Shaping a nanobody against the sulfoxide reductase subunit YedY

The starting design was a 115-residue nanobody modelled against YedY, the catalytic subunit of a bacterial sulfoxide reductase. All structures and effects on binding described here were computer predictions, and none was measured. Residues are numbered sequentially along each chain, not by an antibody scheme.

Target sequence: MHKLTKLNTPIFWAEGHPGSLKRENWQIEVSGSCEKPGIFTWENLLALPQKEVKGRLTSVTRWSVEGFWQGIPLSKILQAVAVKENCRYIRFWSINKIYDTSIPIEIANKEKSLLAYSFDGELLTEDYGGPIRAFIPYLWGYKSAKSVVAIELMDYYVPGFWEKRGYTDSGEIEAGPCRDLNDGGKIKYIPDGEVLKFN

Starting nanobody: EVQLVESGGGLVQAGESLRLSCAASGSISPIIIMGWYRQPPGKQREGVAAILVDGFTFYAESVKGRFAISKANAKNTVYLQMNSLRPEDTAVYYCKVADIAGDYWGQGTQVTVSS

Backbone model:
């Protein structure tokens, strides 16, 4: 069993499935409230600073998994495109161009917020949100869009795919019971906000 | 506490049809996702089909065109019509529902497709 299966990430592809698309051909278009809009090729992305963070992906449906994520800090993406001062939100678009979700730019600038391509030393495959996905451990997992192809920088909020269907706009993690996938799915309690430890 | 009652499994021959149903009860929040997963012998559980609160549907590529998911909102019931069944569709089929409080799994029903 490879380490990616711990992610318990969707078997359904609300974001679309990239199929056999090779990662070296992957592109992310960045647009909106920035001075240097454009397309990041895979090579361009890997030329930006890389980081490893220990963090948890926590689902609104009450499961959580921690591991080591490798990727590009979102703050470095924002610097590269010269994000404008009036930008308040960052919107991710997945490969099918139907799935979207937005987060406050303050969250995007936090230390652990990444465009992630690896989990626990394994490159993210198409089934687990690869070749590259958002990783936003501060918020519910639906904010961590899979298979990202576009980023839109905005001065206003737009509700995304799941928010339009009943999940909160903020994505703030709420305290309560949660299955710990690092411990066999044992039910534990999480606090409000980023899950750093269980009580 | 959400409870799921699954029905409709069985043994059929290749090319035949089956209809699975799953009724959810006990939810205090609106159900957002209803769907079916399957676990083939010796393999990992995989997604088959899902239907969202607004009627949006998803299908695994291997079942597109053969399977149809639908729901009866008044009964919190999801159905999976499985047509043109193949031996590789043999699996334990699990109903799954999710609301804003969590996800819930059925006990599973065996579907066996013989050639």
């Amino acid at each position: 069993m490879h380490k990616l299966t711990k992610l318990n990430t969707p078997i359904f592809w609300a974001e679309g499935h990239p199929g056999s698309l090779k990662r070296e051909n992957w592109q992310i278009e960045v647009s909106g409230s920035c001075e240097k809009p454009g397309i990041f090729t895979w090579e361009n992305l890997l030329a930006l600073p890389q980081k490893e963070v220990k963090g948890r992906l926590t689902s609104v449906t009450r499961w959580s998994v921690e591991g080591f994520w490798q990727g590009i800090p979102l703050s470095k993406i924002l610097q590269a495109v010269a994000v404008k001062e009036n930008c308040r939100y960052i919107r991710f678009w997945s490969i099918n161009k139907i799935y979207d979700t937005s987060i406050p730019i303050e969250i995007a600038n936090k230390e652990k917020s990444l465009l992630a391509y690896s989990f626990d030393g394994e490159l993210l495959t198409e089934d687990y949100g690869g070749p590259i996905r958002a990783f936003i451990p501060y918020l519910w997992g639906y904010k961590s869009a899979k298979s990202v192809v576009a980023i839109e920088l905005m001065d206003y909020y737009v509700p995304g795919f799941w928010e339009k269907r009943g999940y909160t706009d903020s994505g703030e993690i709420e305290a309560g019971p949660c299955r710990d996938l690092n411990d066999g799915g044992k039910i534990k309690y999480i606090p409000d906000g980023e899950v750093l430890k269980f009580n | 506490e959400v409870q799921l009652v699954e029905s409709g499994g069985g043994l059929v021959q290749a090319g035949e049809s089956l209809r699975l149903s799953c009724a959810a009860s006990g939810s205090i929040s609106p159900i957002i996702i209803m769907g079916w997963y399957r676990q083939p012998p010796g393999k990992q559980r995989e997604g088959v089909a899902a239907i969202l609160v607004d009627g949006f549907t998803f299908y695994a590529e291997s079942v597109k065109g053969r399977f149809a998911i639908s729901k009866a909102n008044a009964k919190n019931t999801v159905y999976l019509q499985m047509n043109s069944l193949r031996p590789e569709d043999t699996a334990v089929y699990y109903c799954k529902v999710a609301d804003i409080a969590g996800d819930y799994w059925g006990q599973g029903t065996q579907v066996t497709v013989s050639s």

The nanobody sat on a largely aromatic surface. From CDR1, Ile32 lay against the target's Trp162 and Tyr167, and Ile33 against Trp162. From CDR2, Leu52 met the helical target residues Phe161, Trp162 and Arg165, Phe56 leaned on Phe161, and Asp54 formed a salt bridge with Arg165. A loop near the target's N terminus offered Ile11 and Phe12 to the binder's Tyr37, Phe12 to Ala50, and Trp13 to Phe58. In CDR3, Ile100 rested on the target's Tyr167, while Asp103 engaged Thr61 and Arg179. Each round edited the best design so far, called the template, and was compared with it.

Round 1 made the CDR2 edit L52Y, which was predicted to impair binding severely. Leu52 had fitted against Phe161, Trp162 and Arg165 on the target helix, whereas the tyrosine variant could not be placed reliably. A long, rigid ring may have been unable to occupy a space suited to a branched aliphatic side chain. The edit was discarded.

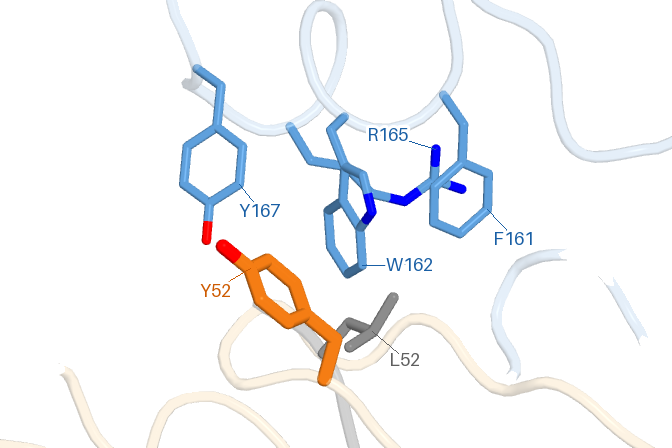
L52Y is shown with the old side chain in gray, the new one in orange, and target residues Phe161, Trp162, Arg165 and Tyr167 in blue. Here and below, any dashes link polar atoms that lie close in one sampled model; the text follows the consensus of the predictions, so the two can differ.

Round 2 combined A50I + A98M, and predicted binding fell sharply. Ala50 in CDR2 had sat against the target's Phe12, and Ala98 in CDR3 had only grazed Thr61 and Tyr167. No dependable complex emerged. Both edits added bulk in place of a methyl group, so crowding at either site was plausible. The template was retained.

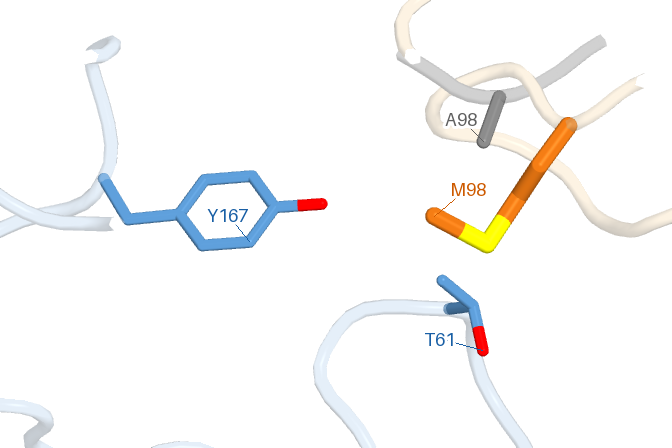
A98M is shown beside target residues Thr61 and Tyr167.

In round 3, A98M + D103Q was predicted to impair binding greatly. Asp103 had hydrogen-bonded to the target's Thr61, including a link between their backbones, and had formed a salt bridge with Arg179. Glutamine can make hydrogen bonds but lacks the charge for a salt bridge. The variant's position was uncertain, however, and lost charge could not be separated from the methionine's bulk. Neither edit was kept.

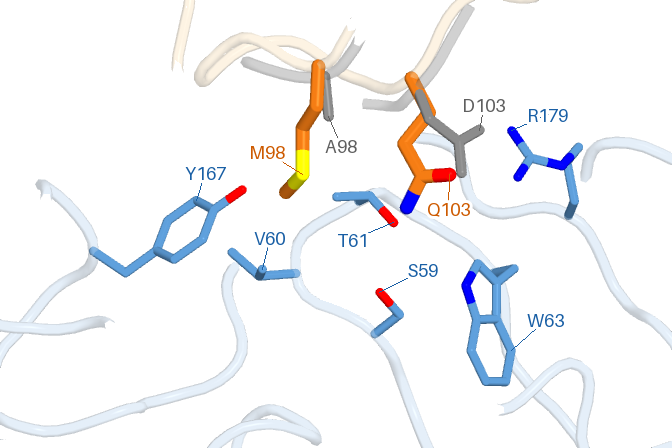
D103Q + A98M is laid onto the earlier design's pose, near target residues Thr61, Trp63, Tyr167 and Arg179.

Round 4 tried A50I + D99L, with a large predicted loss of binding. Asp99 in CDR3 had made only glancing contact with the target's Thr61 and Tyr167, and the variant had no trustworthy placement. Isoleucine crowding the target's Phe12 was one possible cause, but replacing an acid with leucine might also have disturbed CDR3. The pair was dropped.

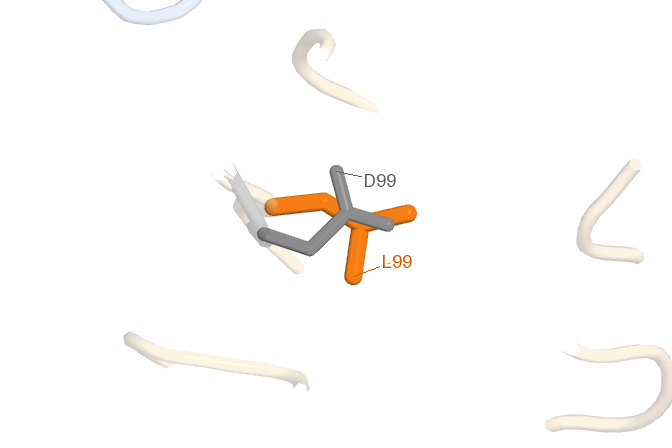
D99L is shown with no target residue close enough to be drawn.

Round 5 introduced F58H alone and was predicted to impair binding severely. Phe58 in CDR2 had rested on the target's Trp13, and with histidine the complex could no longer be modelled with confidence. Histidine preserves a flat ring but is much more polar, which suggested that this position depended on a hydrophobic surface. The template stayed as it was.

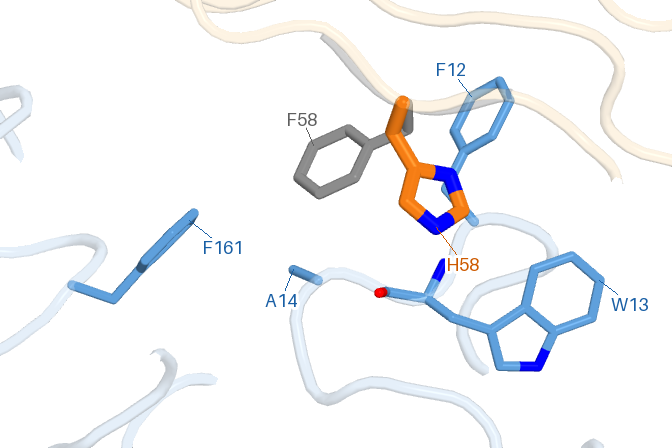
F58H is laid onto the earlier design's pose, beside target residues Phe12, Trp13, Ala14 and Phe161.

The edit in round 6 was I32K, which was predicted to impair binding. Ile32 had covered the target's Trp162 and Tyr167, and the lysine variant found no reliable orientation. Lysine can pair with aromatic rings, but here it probably sacrificed compact packing and brought a positive charge near the target's Arg165. Isoleucine was retained.

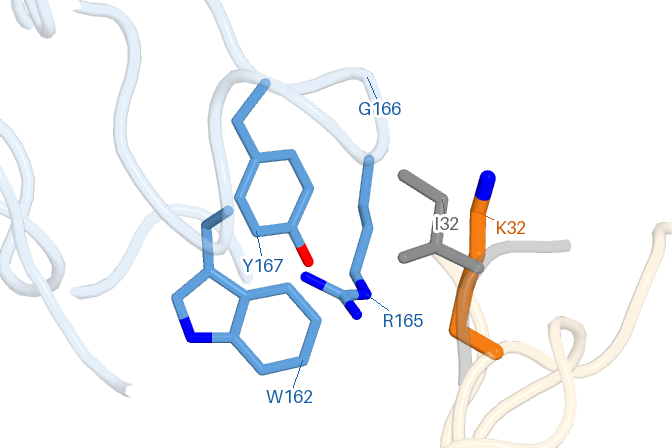
I32K is shown among target residues Trp162, Arg165, Gly166 and Tyr167.

Round 7 paired A101H + D103E in CDR3, and the combination was predicted to improve binding. His101, like the alanine before it, only brushed the target's Arg62. Glu103 gave up the backbone-to-backbone bond with Thr61 but still hydrogen-bonded to and lay against that residue, and it preserved the salt bridge with Arg179. Elsewhere, the binder's Ile32 gained contact with Arg165 and Gly166, and Val53 with Arg165, while Tyr37 lost Phe12. The longer acid may have let the nanobody settle closer to the helix, although neither edit was tested alone. Both entered the template.

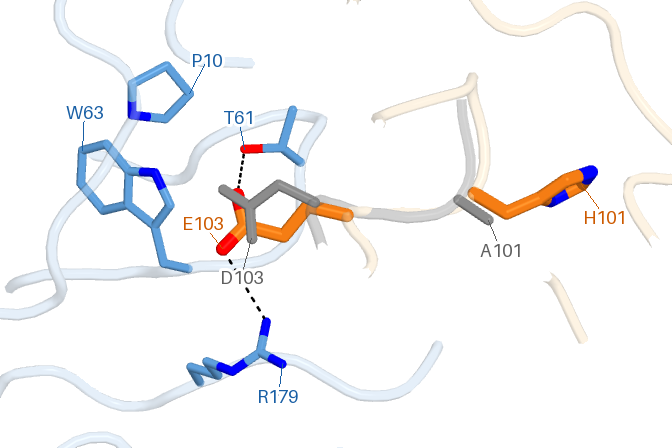
D103E + A101H is shown with target residues Pro10, Thr61, Trp63 and Arg179.

Round 8 made the edit F58L, which was predicted to improve binding. In the template, Phe58 had touched the target's Trp13 and Ala14. Leu58 lay against Phe12 and Ala14 instead, and the binder's Tyr37 recovered its contact with Phe12. Taken with the histidine result, this suggested that the position needed a nonpolar side chain but not a ring, and that a smaller one fitted the loop more closely. The edit was carried forward.

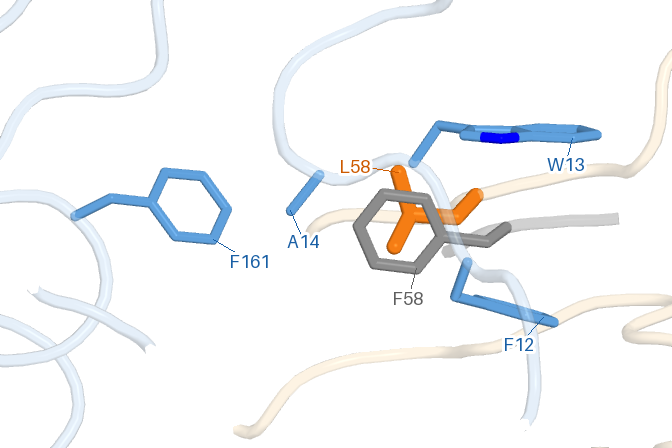
F58L is shown against target residues Phe12, Trp13, Ala14 and Phe161.

Round 9 applied L52Y to the updated template, and a large impairment of binding was again predicted. Leucine's contacts with the target's Phe161, Trp162 and Arg165 gave way to a complex of uncertain geometry. The edits at positions 58, 101 and 103 had apparently made no room for tyrosine, and Leu52 stayed.

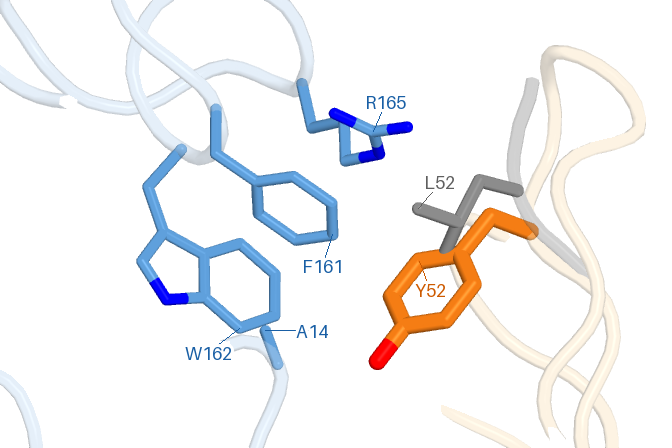
L52Y is shown near target residues Ala14, Phe161, Trp162 and Arg165.

In round 10, L52Y + I100L was predicted to impair binding greatly. The nanobody moved to a different position on the target. Tyr52 still met Trp162 and Arg165 and hydrogen-bonded to the backbone of Leu181, but it left Phe161. Leu100 formed a backbone hydrogen bond to Arg179 in place of isoleucine's packing on Tyr167. Meanwhile the binder's Ile32 and Ile33 both came away from Trp162, and Ile32 from Tyr167. The new hydrogen bonds seemed poor compensation for so much lost hydrophobic contact, and the variant was set aside.

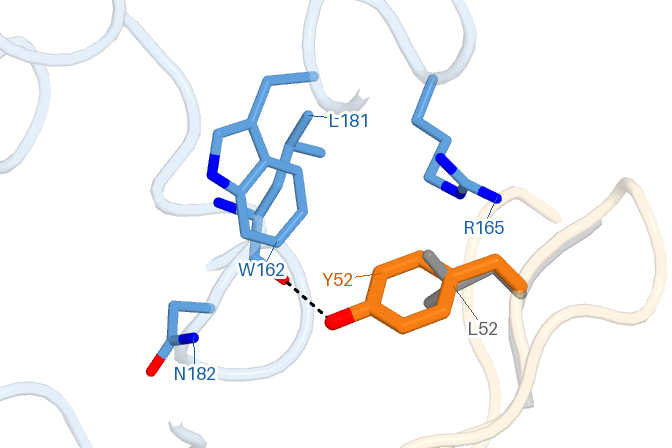
L52Y is shown with the old binder laid onto the new pose, near target residues Trp162, Arg165, Leu181 and Asn182.

Round 11 tested L52Y + F56L, for which predicted binding dropped steeply. Phe56 in the template had bridged the target's Ile98 and Phe161, next to the helix contacts of Leu52. The variant could not be positioned with confidence, so shrinking residue 56 did not offset enlarging residue 52. Tyrosine had already been damaging alone, leaving the share due to F56L unknown. Both edits were discarded.

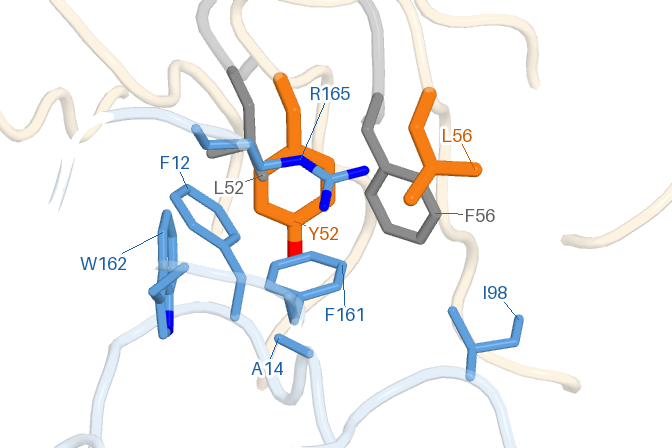
L52Y + F56L is shown with target residues Phe12, Ile98, Phe161, Trp162 and Arg165.

Round 12 brought I33F + A50W and a severe predicted impairment of binding. Ile33 had touched the target's Trp162, and Ala50 its Phe12. Placing new rings opposite these aromatic residues produced no credible complex. Aromatic packing requires space, which one or both sites probably lacked. The template was unchanged.

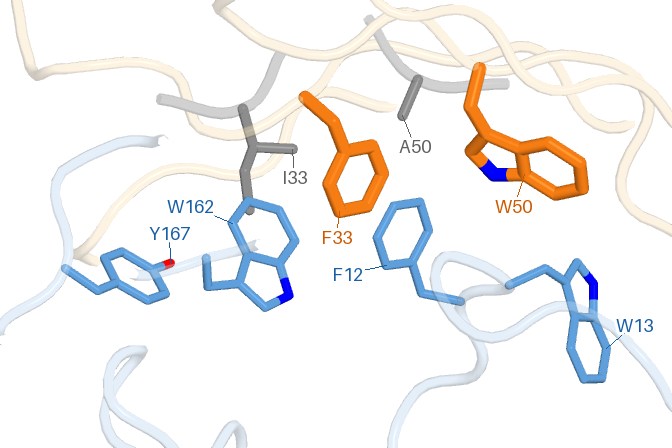
I33F + A50W is shown among target residues Phe12, Trp13, Trp162 and Tyr167.

Round 13 made the edits I33L + L58I, which together were predicted to improve binding. Each changed the branching of a side chain without changing its size. Leu33 made lighter contact with the target's Trp162 than isoleucine had, and Ile58 kept leucine's partners, Phe12 and Ala14. The contacts did not explain the gain, and neither edit could be credited separately. Both joined the template.

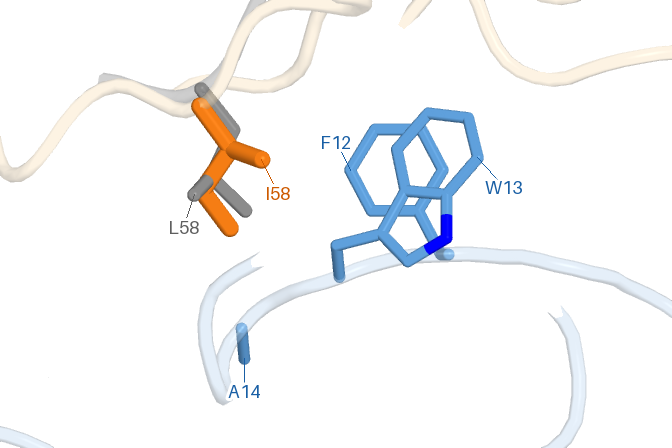
L58I is shown beside target residues Phe12, Trp13 and Ala14.

With A50F + F56D in round 14, binding was predicted to be greatly impaired. The variant had no dependable placement. One edit put a ring where alanine had already reached the target's Phe12, and the other put a carboxylate where Phe56 had covered Ile98 and Phe161. Either crowding or a charge against a nonpolar surface could have been responsible, and neither edit was adopted.

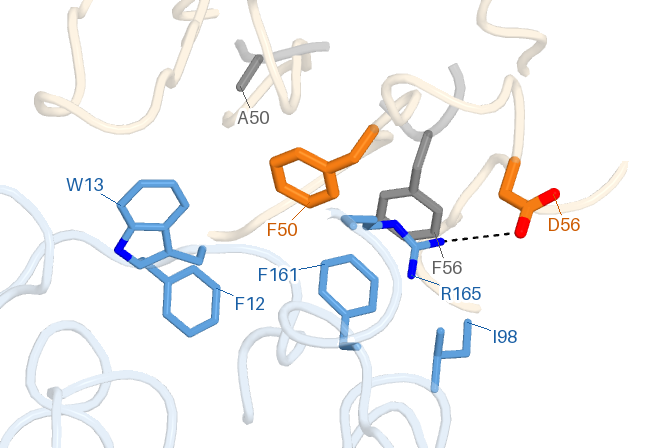
F56D + A50F is shown with target residues Phe12, Trp13, Ile98, Phe161 and Arg165.

Round 15 combined A50T + I58Q and was predicted to impair binding severely. Ala50 and Ile58 had both lain against the target's Phe12, with Ile58 also reaching Ala14. With polar groups at both positions, the model gave no secure arrangement. This agreed with the earlier sign that residue 58 should be nonpolar, though threonine's added size or hydroxyl group may also have contributed. The template was kept.

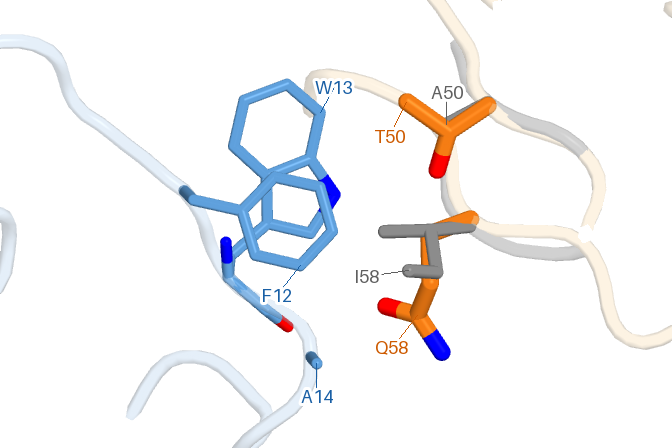
I58Q + A50T is shown against target residues Phe12, Trp13 and Ala14.

Round 16 tested F56L alone, and it was predicted to impair binding. Leu56 still met the target's Phe161 but no longer reached Ile98. The binder's Glu103 gained a backbone-to-backbone hydrogen bond with Thr61, which evidently did not compensate. Unlike position 58, this site appeared to benefit from the breadth of a phenyl ring, so Phe56 remained.

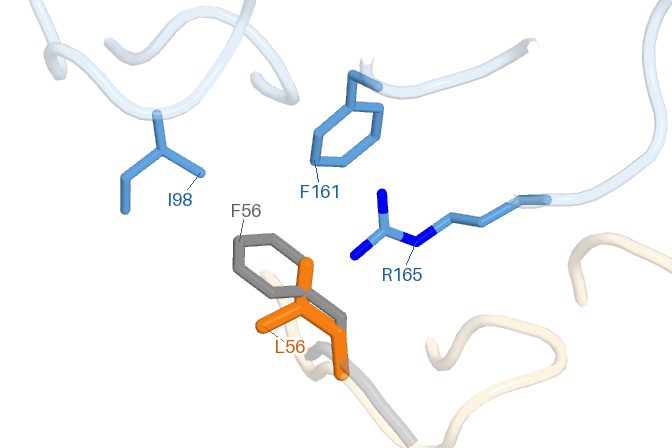
F56L is shown near target residues Ile98, Phe161 and Arg165.

Round 17 introduced L52F, which brought a large predicted loss of binding. Phe52 kept contact with the target's Phe161 and Trp162 but lost Arg165. Farther away, the binder's Ile32 left Gly166, Asp99 lost a backbone hydrogen bond to Tyr167, and Glu103 lost its hydrogen bond to Thr61. Because phenylalanine has no hydroxyl group, the bulk or shape of the ring was the likeliest problem shared with tyrosine. The edit was not kept.

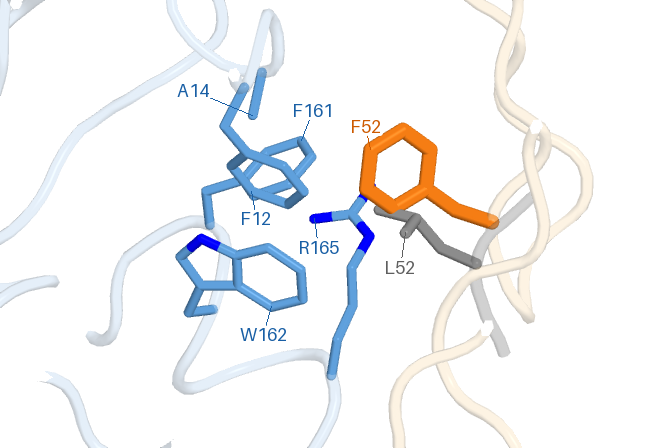
L52F is shown with target residues Phe12, Ala14, Phe161, Trp162 and Arg165.

The best design overall was the template from round 13, which differed from the start by I33L + F58I + A101H + D103E. Its interface was modelled with confidence, and it was predicted to bind far better than the starting nanobody.

Final nanobody: EVQLVESGGGLVQAGESLRLSCAASGSISPIILMGWYRQPPGKQREGVAAILVDGFTIYAESVKGRFAISKANAKNTVYLQMNSLRPEDTAVYYCKVADIHGEYWGQGTQVTVSS

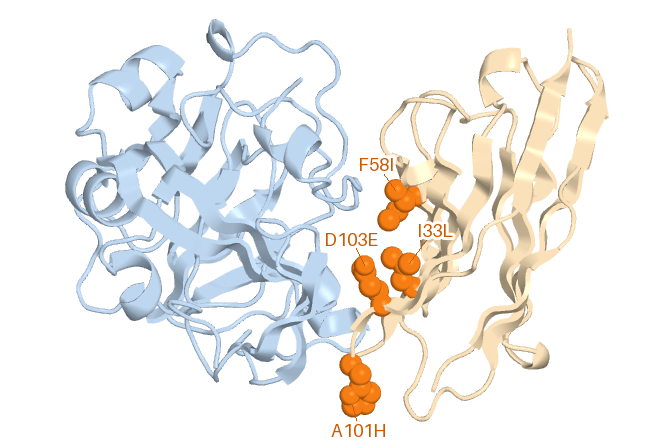
The whole final complex is shown with the target in pale blue, the binder in pale orange, and side chains that differ from the start as orange spheres.

The predictions favored close nonpolar packing on this target, flanked by acidic residues. Against the target's Phe161, Trp162 and Arg165, they favored leucine at binder position 52, with Phe56 spanning Ile98 and Phe161 and Ile32 covering Trp162, Gly166 and Tyr167. Against Phe12 and Ala14, they favored a branched aliphatic residue at 58, alongside Ala50 and Tyr37 on Phe12. The best model also kept Ile100 on Tyr167, Asp54 paired with Arg165, and Glu103 engaging Thr61 and Arg179. Glu103, His101, Leu33 and Ile58 were supported only as members of paired edits.

The clearest things to avoid, according to the predictions, were an aromatic ring at 52, a polar side chain at 58, lysine at 32 and a reduction to leucine at 56. Every variant that enlarged Ala50 or Ala98, or removed the acid at 99 or 103, was also predicted to bind far worse, but each carried a second edit, so those cautions were less certain.